Client: This site on a Burkholderiaceae transcriptional regulator mixes small hydrophobic patches with histidines, charged side chains and exposed backbone. How does a binder cover the greasy parts while satisfying the polar groups beside them?

The target sequence is: MDHFAPIEKACVKAGGLSALARTLGVAPSTVHQWLTLDRPVPPRRCSAIERATDGEVSRKDLRPNDWAQYWPELDSARSPASPDDTQPPAGAPDNKESV

The starting minibinder, 86 residues long, is: SMADQMERDFRQFLREFAAFVEEIDRSGAEEDPEVRRRYRRRYKYWYSRFTAALRAIEARGLEERFAPLAEEVYRLVDRVIRRLPQ

Structure prediction before any mutation:
């Protein structure tokens, strides 16, 4: 299937593609472009989609290849397995203003 | 005009795609994973045609003219998603 599964799920949860677009304040064609991966979901939109789906579609789901670059605080899987991650100031956080 | 020809082509696409979605509705795909896989493969043809049509509409600034027809396609896509869950 050529649909991007996280956006397909978001469309179903919202009651349809156009319904999701209305909820997010974007054109229906924008949602369709995300659904087909004609354009990637911008990082700035991921939180709104997560909220619109009551967390069923996460920011990690929407950007599976680079979420840690934008939201390093979500990498809880590393914290218990890495002693360095138990240090609060282990390194400068990735301070991304566009997040 | 080019826009008139594009509209005639889009309406023909809509008729054909609607017929395909009706075929899915009759197929029992929701209850049979093998039927779902076969229809998902055939759906790639329709998805490619609509994606190309949307790009052509956007490139020519015709979004307002085609918005009602695009909405009909989005409703059909929603039916496909419902009948052919991943």
């Amino acid at each position: 299937m050529d649909h991007f599964a996280p956006i397909e799920k978001a469309c179903v949860k919202a009651g349809g593609l156009s319904a999701l677009a209305r909820t997010l304040g974007v054109a229906p064609s924008t949602v369709h472009q995300w659904l087909t991966l004609d354009r990637p979901v911008p990082p700035r939109r991921c939180s709104a989609i997560e909220r619109a789906t009551d967390g069923e579609v996460s920011r990690k789901d929407l950007r599976p290849n680079d979420w840690a670059q934008y939201w390093p605080e979500l990498d809880s899987a590393r914290s218990p397995a890495s002693p360095d991650d138990t240090q609060p100031p282990a390194g400068a956080p990735d301070n991304k203003e566009s997040v | 005009s080019m826009a008139d020809q594009m509209e005639r082509d889009f309406r023909q696409f809509l008729r054909e795609f609607a017929a395909f979605v009706e075929e899915i509705d009759r197929s029992g795909a929701e209850e049979d994973p093998e039927v779902r896989r076969r229809y998902r493969r055939r759906y790639k043809y329709w998805y490619s045609r609509f994606t190309a049509a949307l790009r052509a509409i956007e490139a020519r600034g015709l979004e307002e003219r085609f918005a009602p027809l695009a909405e009909e396609v989005y409703r059909l896509v929603d039916r496909v998603i419902r009948r052919l869950p991943q």

Consultant: It uses its second and third helices and its tail. The structures, and every gain, loss or lack of change I describe, are computational estimates rather than measurements. Each candidate mutates the best binder so far, the incumbent.

Client: What happens with Y47Q+T51L+Y74N?

Consultant: The modelled interface deteriorates sharply. In the starting binder, Tyr47 on helix 2 hydrogen-bonds to the backbone of target Thr36, Thr51 makes only light contact, and Tyr74 on helix 3 covers target Leu17, Pro28 and His32. The candidate cannot be placed reliably, and no single mutation can take the blame.

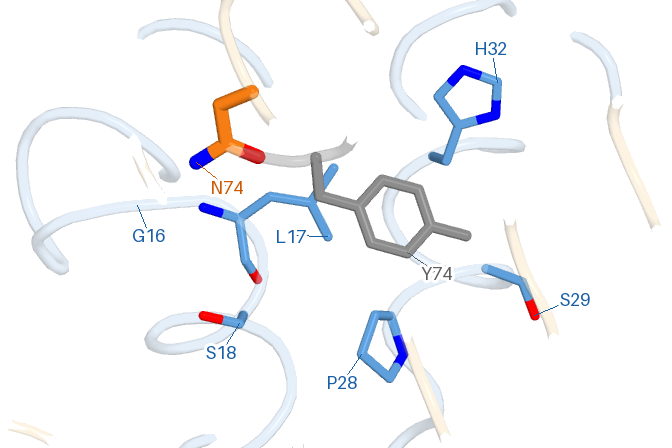
Y74N near target Leu17, Pro28 and His32, with the old side chain gray, the new one orange and target residues blue. These views use one predicted model apiece and draw its polar contacts as dashes; the text counts only contacts that most of the models share.

Client: And Q86F, at the tip of the tail?

Consultant: Computed binding goes down steeply. The binder's Gln86 hydrogen-bonds to target Glu8 and the His3 backbone. Phenylalanine rests on target Met1 and Ala5 but cannot supply those bonds, which probably explains the drop. Binder Tyr47 also loses its backbone bond.

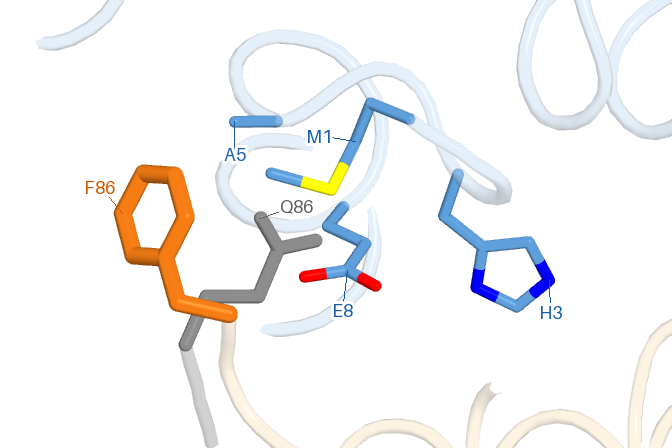
Q86F beside target Met1, His3, Ala5 and Glu8.

Client: What about L84K, in the same loop?

Consultant: It is predicted to impair binding. Neither side chain holds a steady target contact, but the binder shifts. Its Arg40, Tyr74 and Val80 gain contacts, while Tyr47 and Gln86 lose bonds to the target backbone and Ile81 leaves target His3. The effect seems indirect.

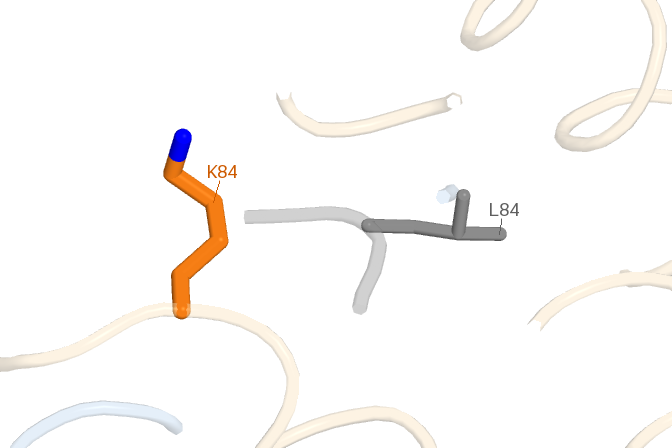
L84K, with the old binder laid onto the new pose and no target residue near enough to draw.

Client: How does V77I fare, on helix 3?

Consultant: The modelled interface improves, making this the incumbent. Valine grazes target His3 and Leu35; isoleucine also brushes target His32. Its extra carbon may fill a little spare room while keeping the position nonpolar.

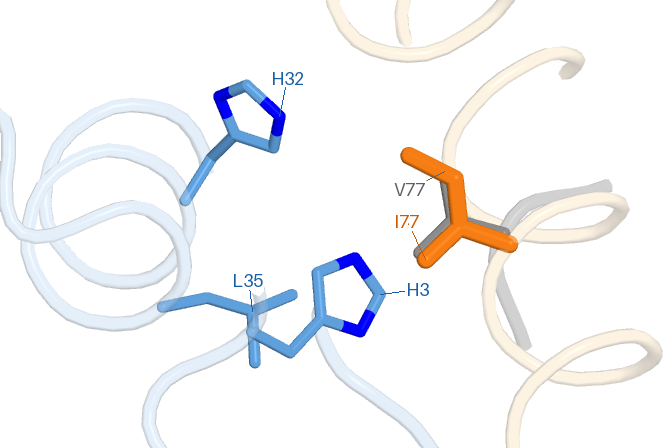
V77I among target His3, His32 and Leu35.

Client: What does I81R do, a turn further along?

Consultant: It is predicted to impair binding severely. The binder's Ile81 lies against target His3 and Glu8, and with arginine no dependable binding arrangement emerges. A nearby glutamate might seem inviting, but burying a bulky charged group probably costs more than pairing could repay.

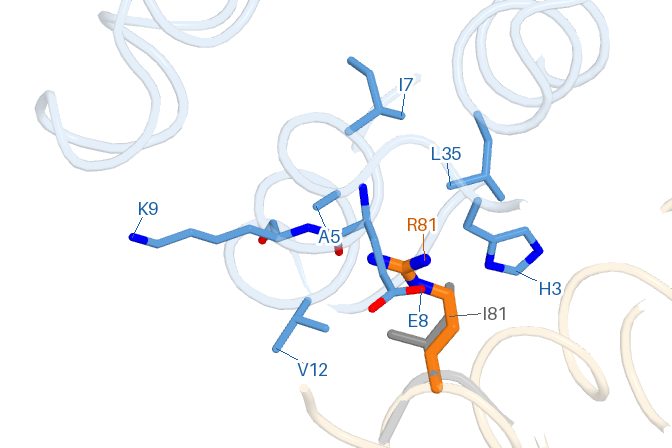
I81R laid onto the earlier pose, near target His3, Glu8, Val12 and Leu35.

Client: And Y43F, on helix 2?

Consultant: Computed binding goes down a long way. The binder's Tyr43 contacts target Met1 and His3 and hydrogen-bonds to that histidine; with phenylalanine, the binder's placement becomes uncertain. Only the hydroxyl is removed, which points to that bond as important.

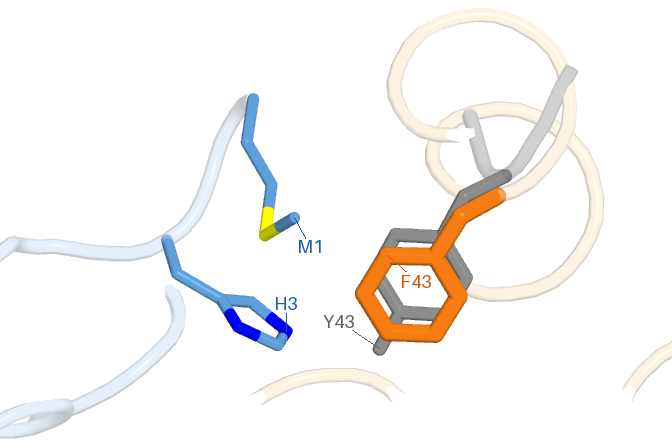
Y43F laid onto the earlier pose, beside target Met1 and His3.

Client: What comes of L54E, on the same helix?

Consultant: Computed binding is essentially unchanged, so leucine stays. It only skims target His32, whereas glutamate presses against that residue and hydrogen-bonds to it. The cost of stripping water from a carboxylate may cancel the gain.

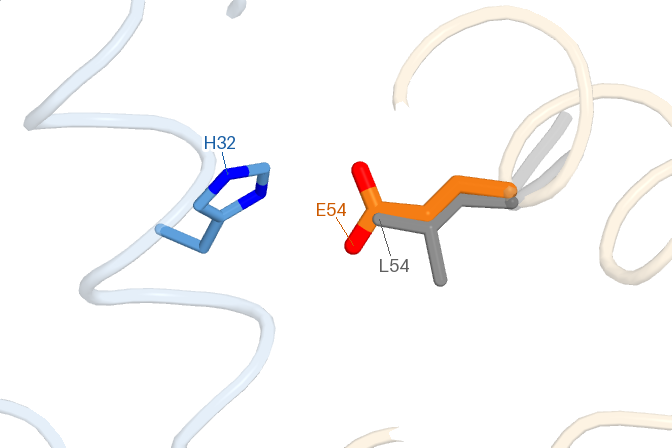
L54E next to target His32.

Client: How about E71I+I77V+I81M, all on helix 3?

Consultant: Computed binding goes up, and all three mutations carry forward. Binder position 71 trades a hydrogen bond to target Ser18 for nonpolar contact with target Pro28, and position 77 returns to valine. Methionine at 81 keeps target His3 and Glu8 and adds Cys11 and Leu35. The binder's Arg40 also gains salt bridges to target Asp2 and Glu8. This candidate alone cannot apportion the credit.

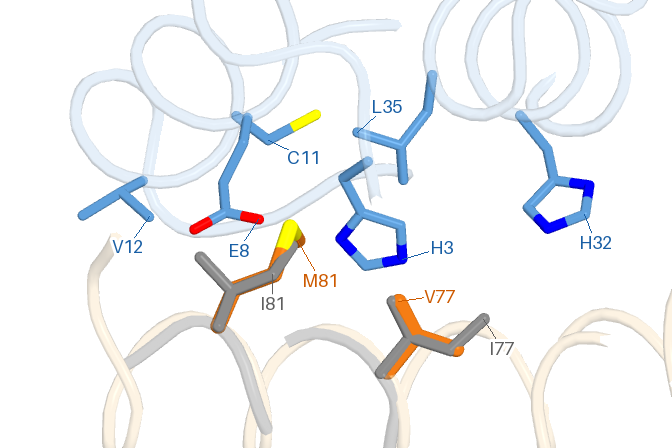
I81M and I77V near target His3, Glu8, Cys11, His32 and Leu35.

Client: What does M81I do on its own?

Consultant: The modelled interface deteriorates greatly. Isoleucine retains target His3 and Glu8 but loses Cys11 and Leu35. That isolates the value of binder Met81 in this incumbent: its longer, flexible chain apparently reaches a hydrophobic patch that the branched one misses.

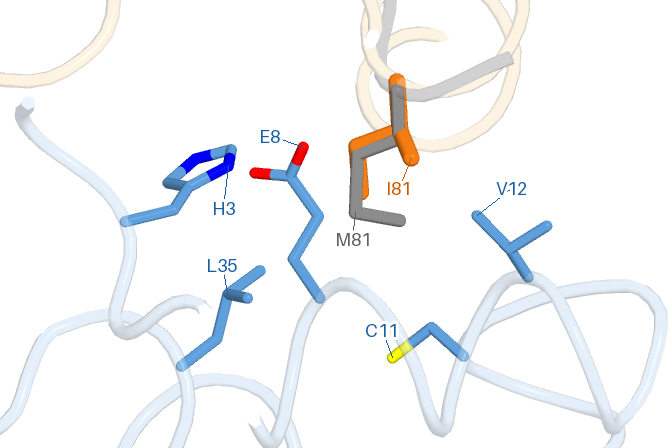
M81I among target His3, Glu8, Cys11 and Leu35.

Client: And F50E, on helix 2?

Consultant: It is predicted to impair binding heavily. The binder's Phe50 leans on target His32, and the glutamate candidate finds no convincing fit. Histidine can be a polar partner, but from this position it seems to need a broad nonpolar face.

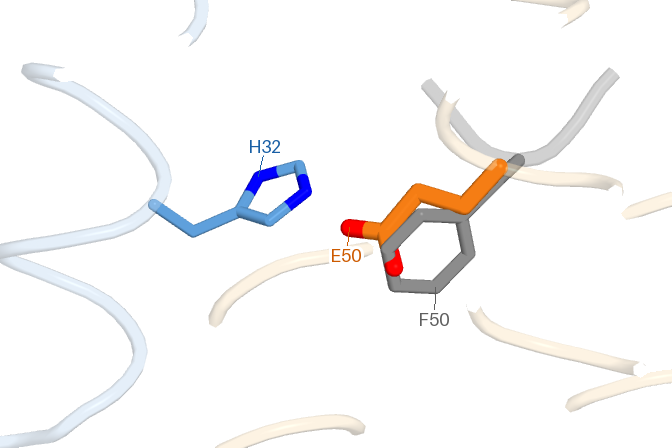
F50E beside target His32.

Client: What happens to the tail with Q86G?

Consultant: Computed binding goes down sharply. Glycine loses the hydrogen bonds to target Glu8 and the His3 backbone, and scarcely reaches Glu8 at all. Binder Ile71 also slips off target Pro28. As with phenylalanine, the missing side-chain amide is the likely cause.

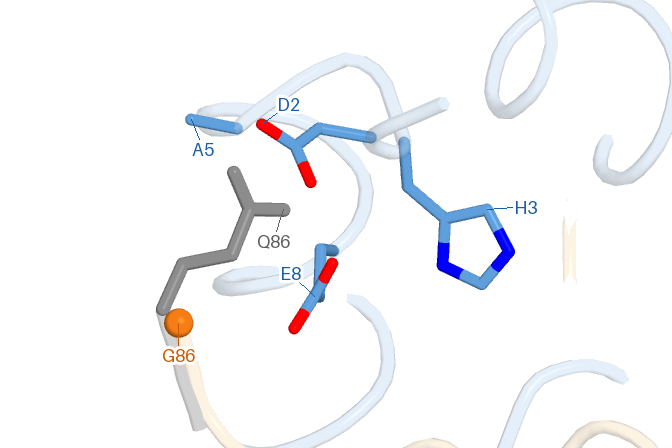
Q86G near target Asp2, His3, Ala5 and Glu8.

Client: How does G28D+I71R+Y74R compare?

Consultant: The modelled interface deteriorates badly, leaving no trustworthy placement. The binder's Gly28 sits in a loop without lasting target contact, but its Ile71 and Tyr74 together cover target Leu17, Pro28, Ser29 and His32. Two arginines probably suit that partly greasy surface poorly, though the three effects cannot be separated.

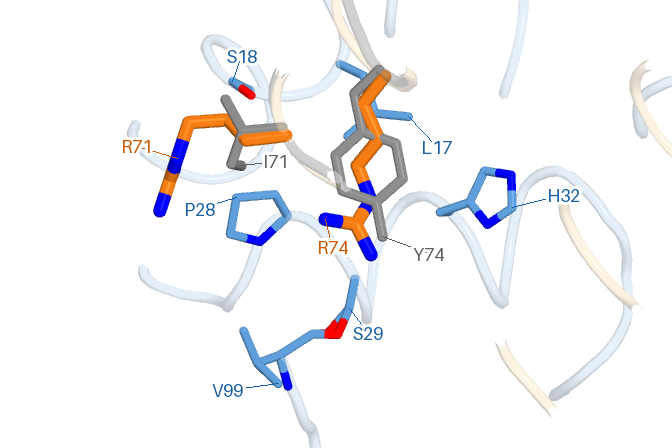
Y74R and I71R laid onto the earlier pose, near target Leu17, Ser18, Pro28 and His32.

Client: And K44L+R55N+Q86M?

Consultant: Together they are predicted to impair binding greatly. On binder helix 2, position 44 moves from target Met1 to Asp2 and His3, while position 55 loses its salt bridge to target Asp38. Methionine at 86 touches target Glu8 without glutamine's hydrogen bonds, and binder Tyr47 shifts toward target His32. The lost polar links are plausible causes, but none is isolated.

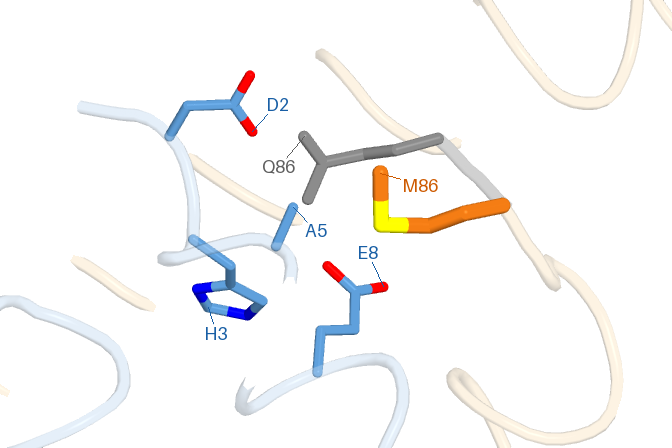
Q86M near target Asp2, His3, Ala5 and Glu8.

Client: What about I71V?

Consultant: Computed binding goes down by a wide margin. Valine, one carbon smaller, loses isoleucine's hold on target Pro28. Binder Tyr47 also loses its backbone bond, and binder Tyr74 its contact with target Ser29. Reach appears to matter here as well as hydrophobicity.

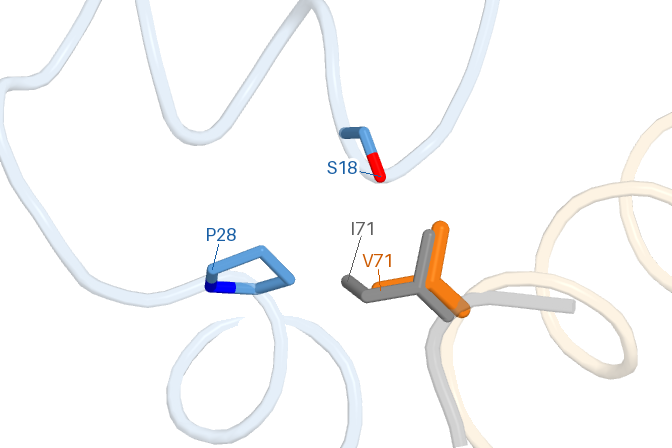
I71V beside target Ser18 and Pro28.

Client: How does Y74N fare by itself?

Consultant: The modelled interface deteriorates drastically, and the binder has no well-defined position. Small, polar asparagine presumably cannot replace a ring spanning target Leu17, Pro28, Ser29 and His32. This mutation could account for the first candidate's result, although that does not clear its companions.

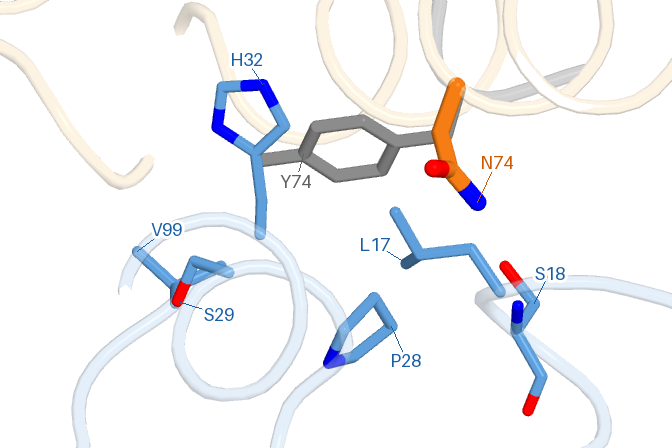
Y74N laid onto the earlier pose, near target Leu17, Pro28, Ser29 and His32.

Client: And E63Y, early in helix 3?

Consultant: Computed binding goes down. Neither glutamate nor tyrosine engages the target consistently, so the contacts do not explain this result.

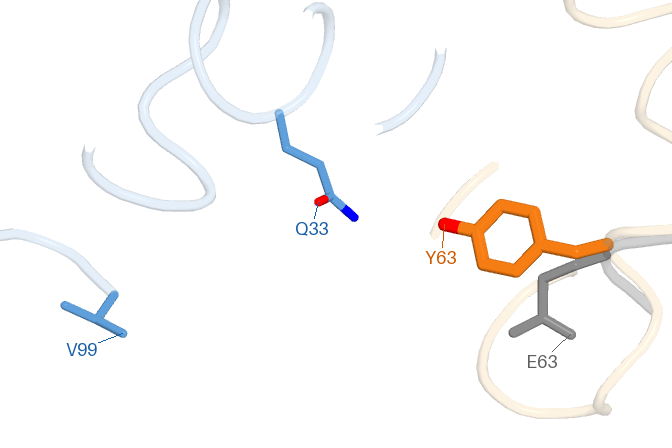
E63Y with target Gln33 and Val99.

Client: What does Y47S do?

Consultant: It is predicted to improve binding, and the candidate becomes the incumbent. Tyrosine contacts target Met1, Asp2, His3 and Thr36, bonding to the Thr36 backbone; serine merely brushes Met1 and His3. However, binder Arg40 now hydrogen-bonds to target His3, binder Lys44 meets target Asp2, and binder Ser48 bonds to the backbone of target Met1. Removing the ring may let the target's N-terminus settle against helix 2, outweighing contacts lost here and at binder Tyr74 and Asp78.

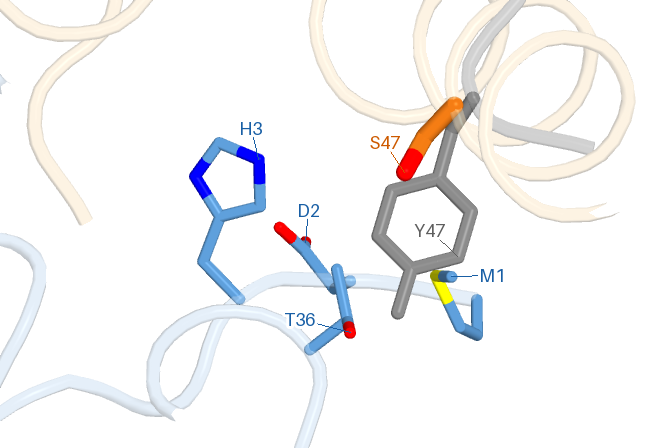
Y47S near target Met1, Asp2, His3 and Thr36.

Client: How about V77Q?

Consultant: The modelled interface deteriorates severely. Valine sits lightly against target His3 and Leu35, while glutamine leaves the docking unresolved. Given isoleucine's earlier gain, this position seems to accept a little more nonpolar bulk, but not a longer, polar side chain.

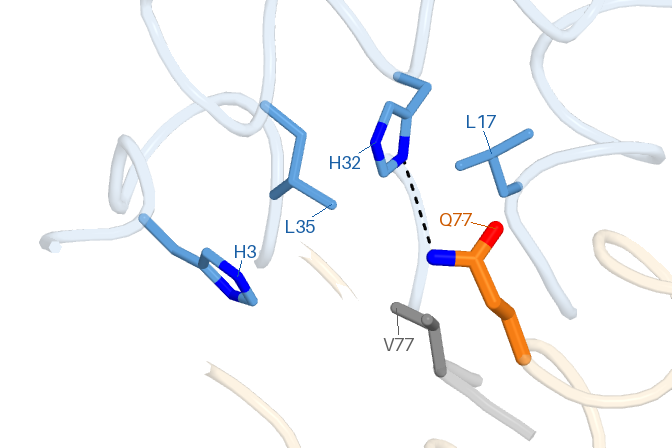
V77Q laid near target His3, Leu17, His32 and Leu35.

Client: Which design stands highest overall?

Consultant: The one carrying Y47S+E71I+I81M. Its computed binding is far above that of the start, and its interface is predicted with confidence.

Its sequence is: SMADQMERDFRQFLREFAAFVEEIDRSGAEEDPEVRRRYRRRYKYWSSRFTAALRAIEARGLEERFAPLAIEVYRLVDRVMRRLPQ

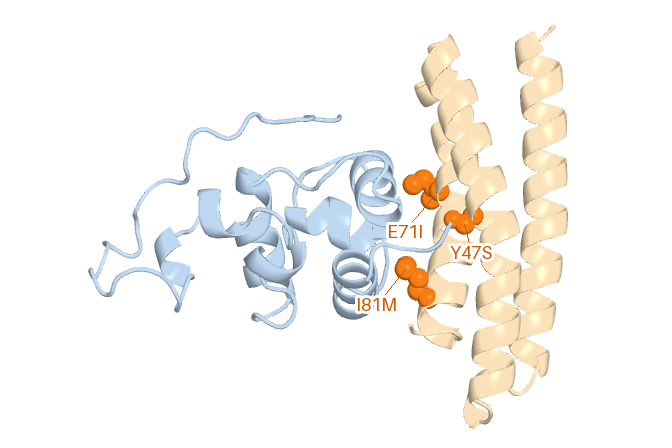
The whole final complex, with the target pale blue, the binder pale orange and the side chains of Y47S+E71I+I81M as orange spheres.

Client: So what does this target want from a binder?

Consultant: On binder helix 3, the predictions favor hydrophobic side chains with enough reach: isoleucine at 71 for target Pro28, tyrosine at 74 across target Leu17, Pro28 and His32, and methionine at 81 for target Cys11 and Leu35. Position 77 suits valine or isoleucine. On helix 2, they favor phenylalanine at 50 against target His32, and a small serine over tyrosine at 47.

They also favor specific polar partners: tyrosine at 43 for target His3, and glutamine at 86 for target Glu8 and the His3 backbone. Salt bridges join binder Arg40 to target Asp2 and Glu8, binder Arg55 to target Asp38, and binder Glu58 to target Arg39, though no candidate isolates their worth.

The predictions argue against glutamate at 50, arginine at 81, glutamine at 77, shorter side chains at 71, 74 or 81, and removing the hydrogen-bonding groups at 43 or 86.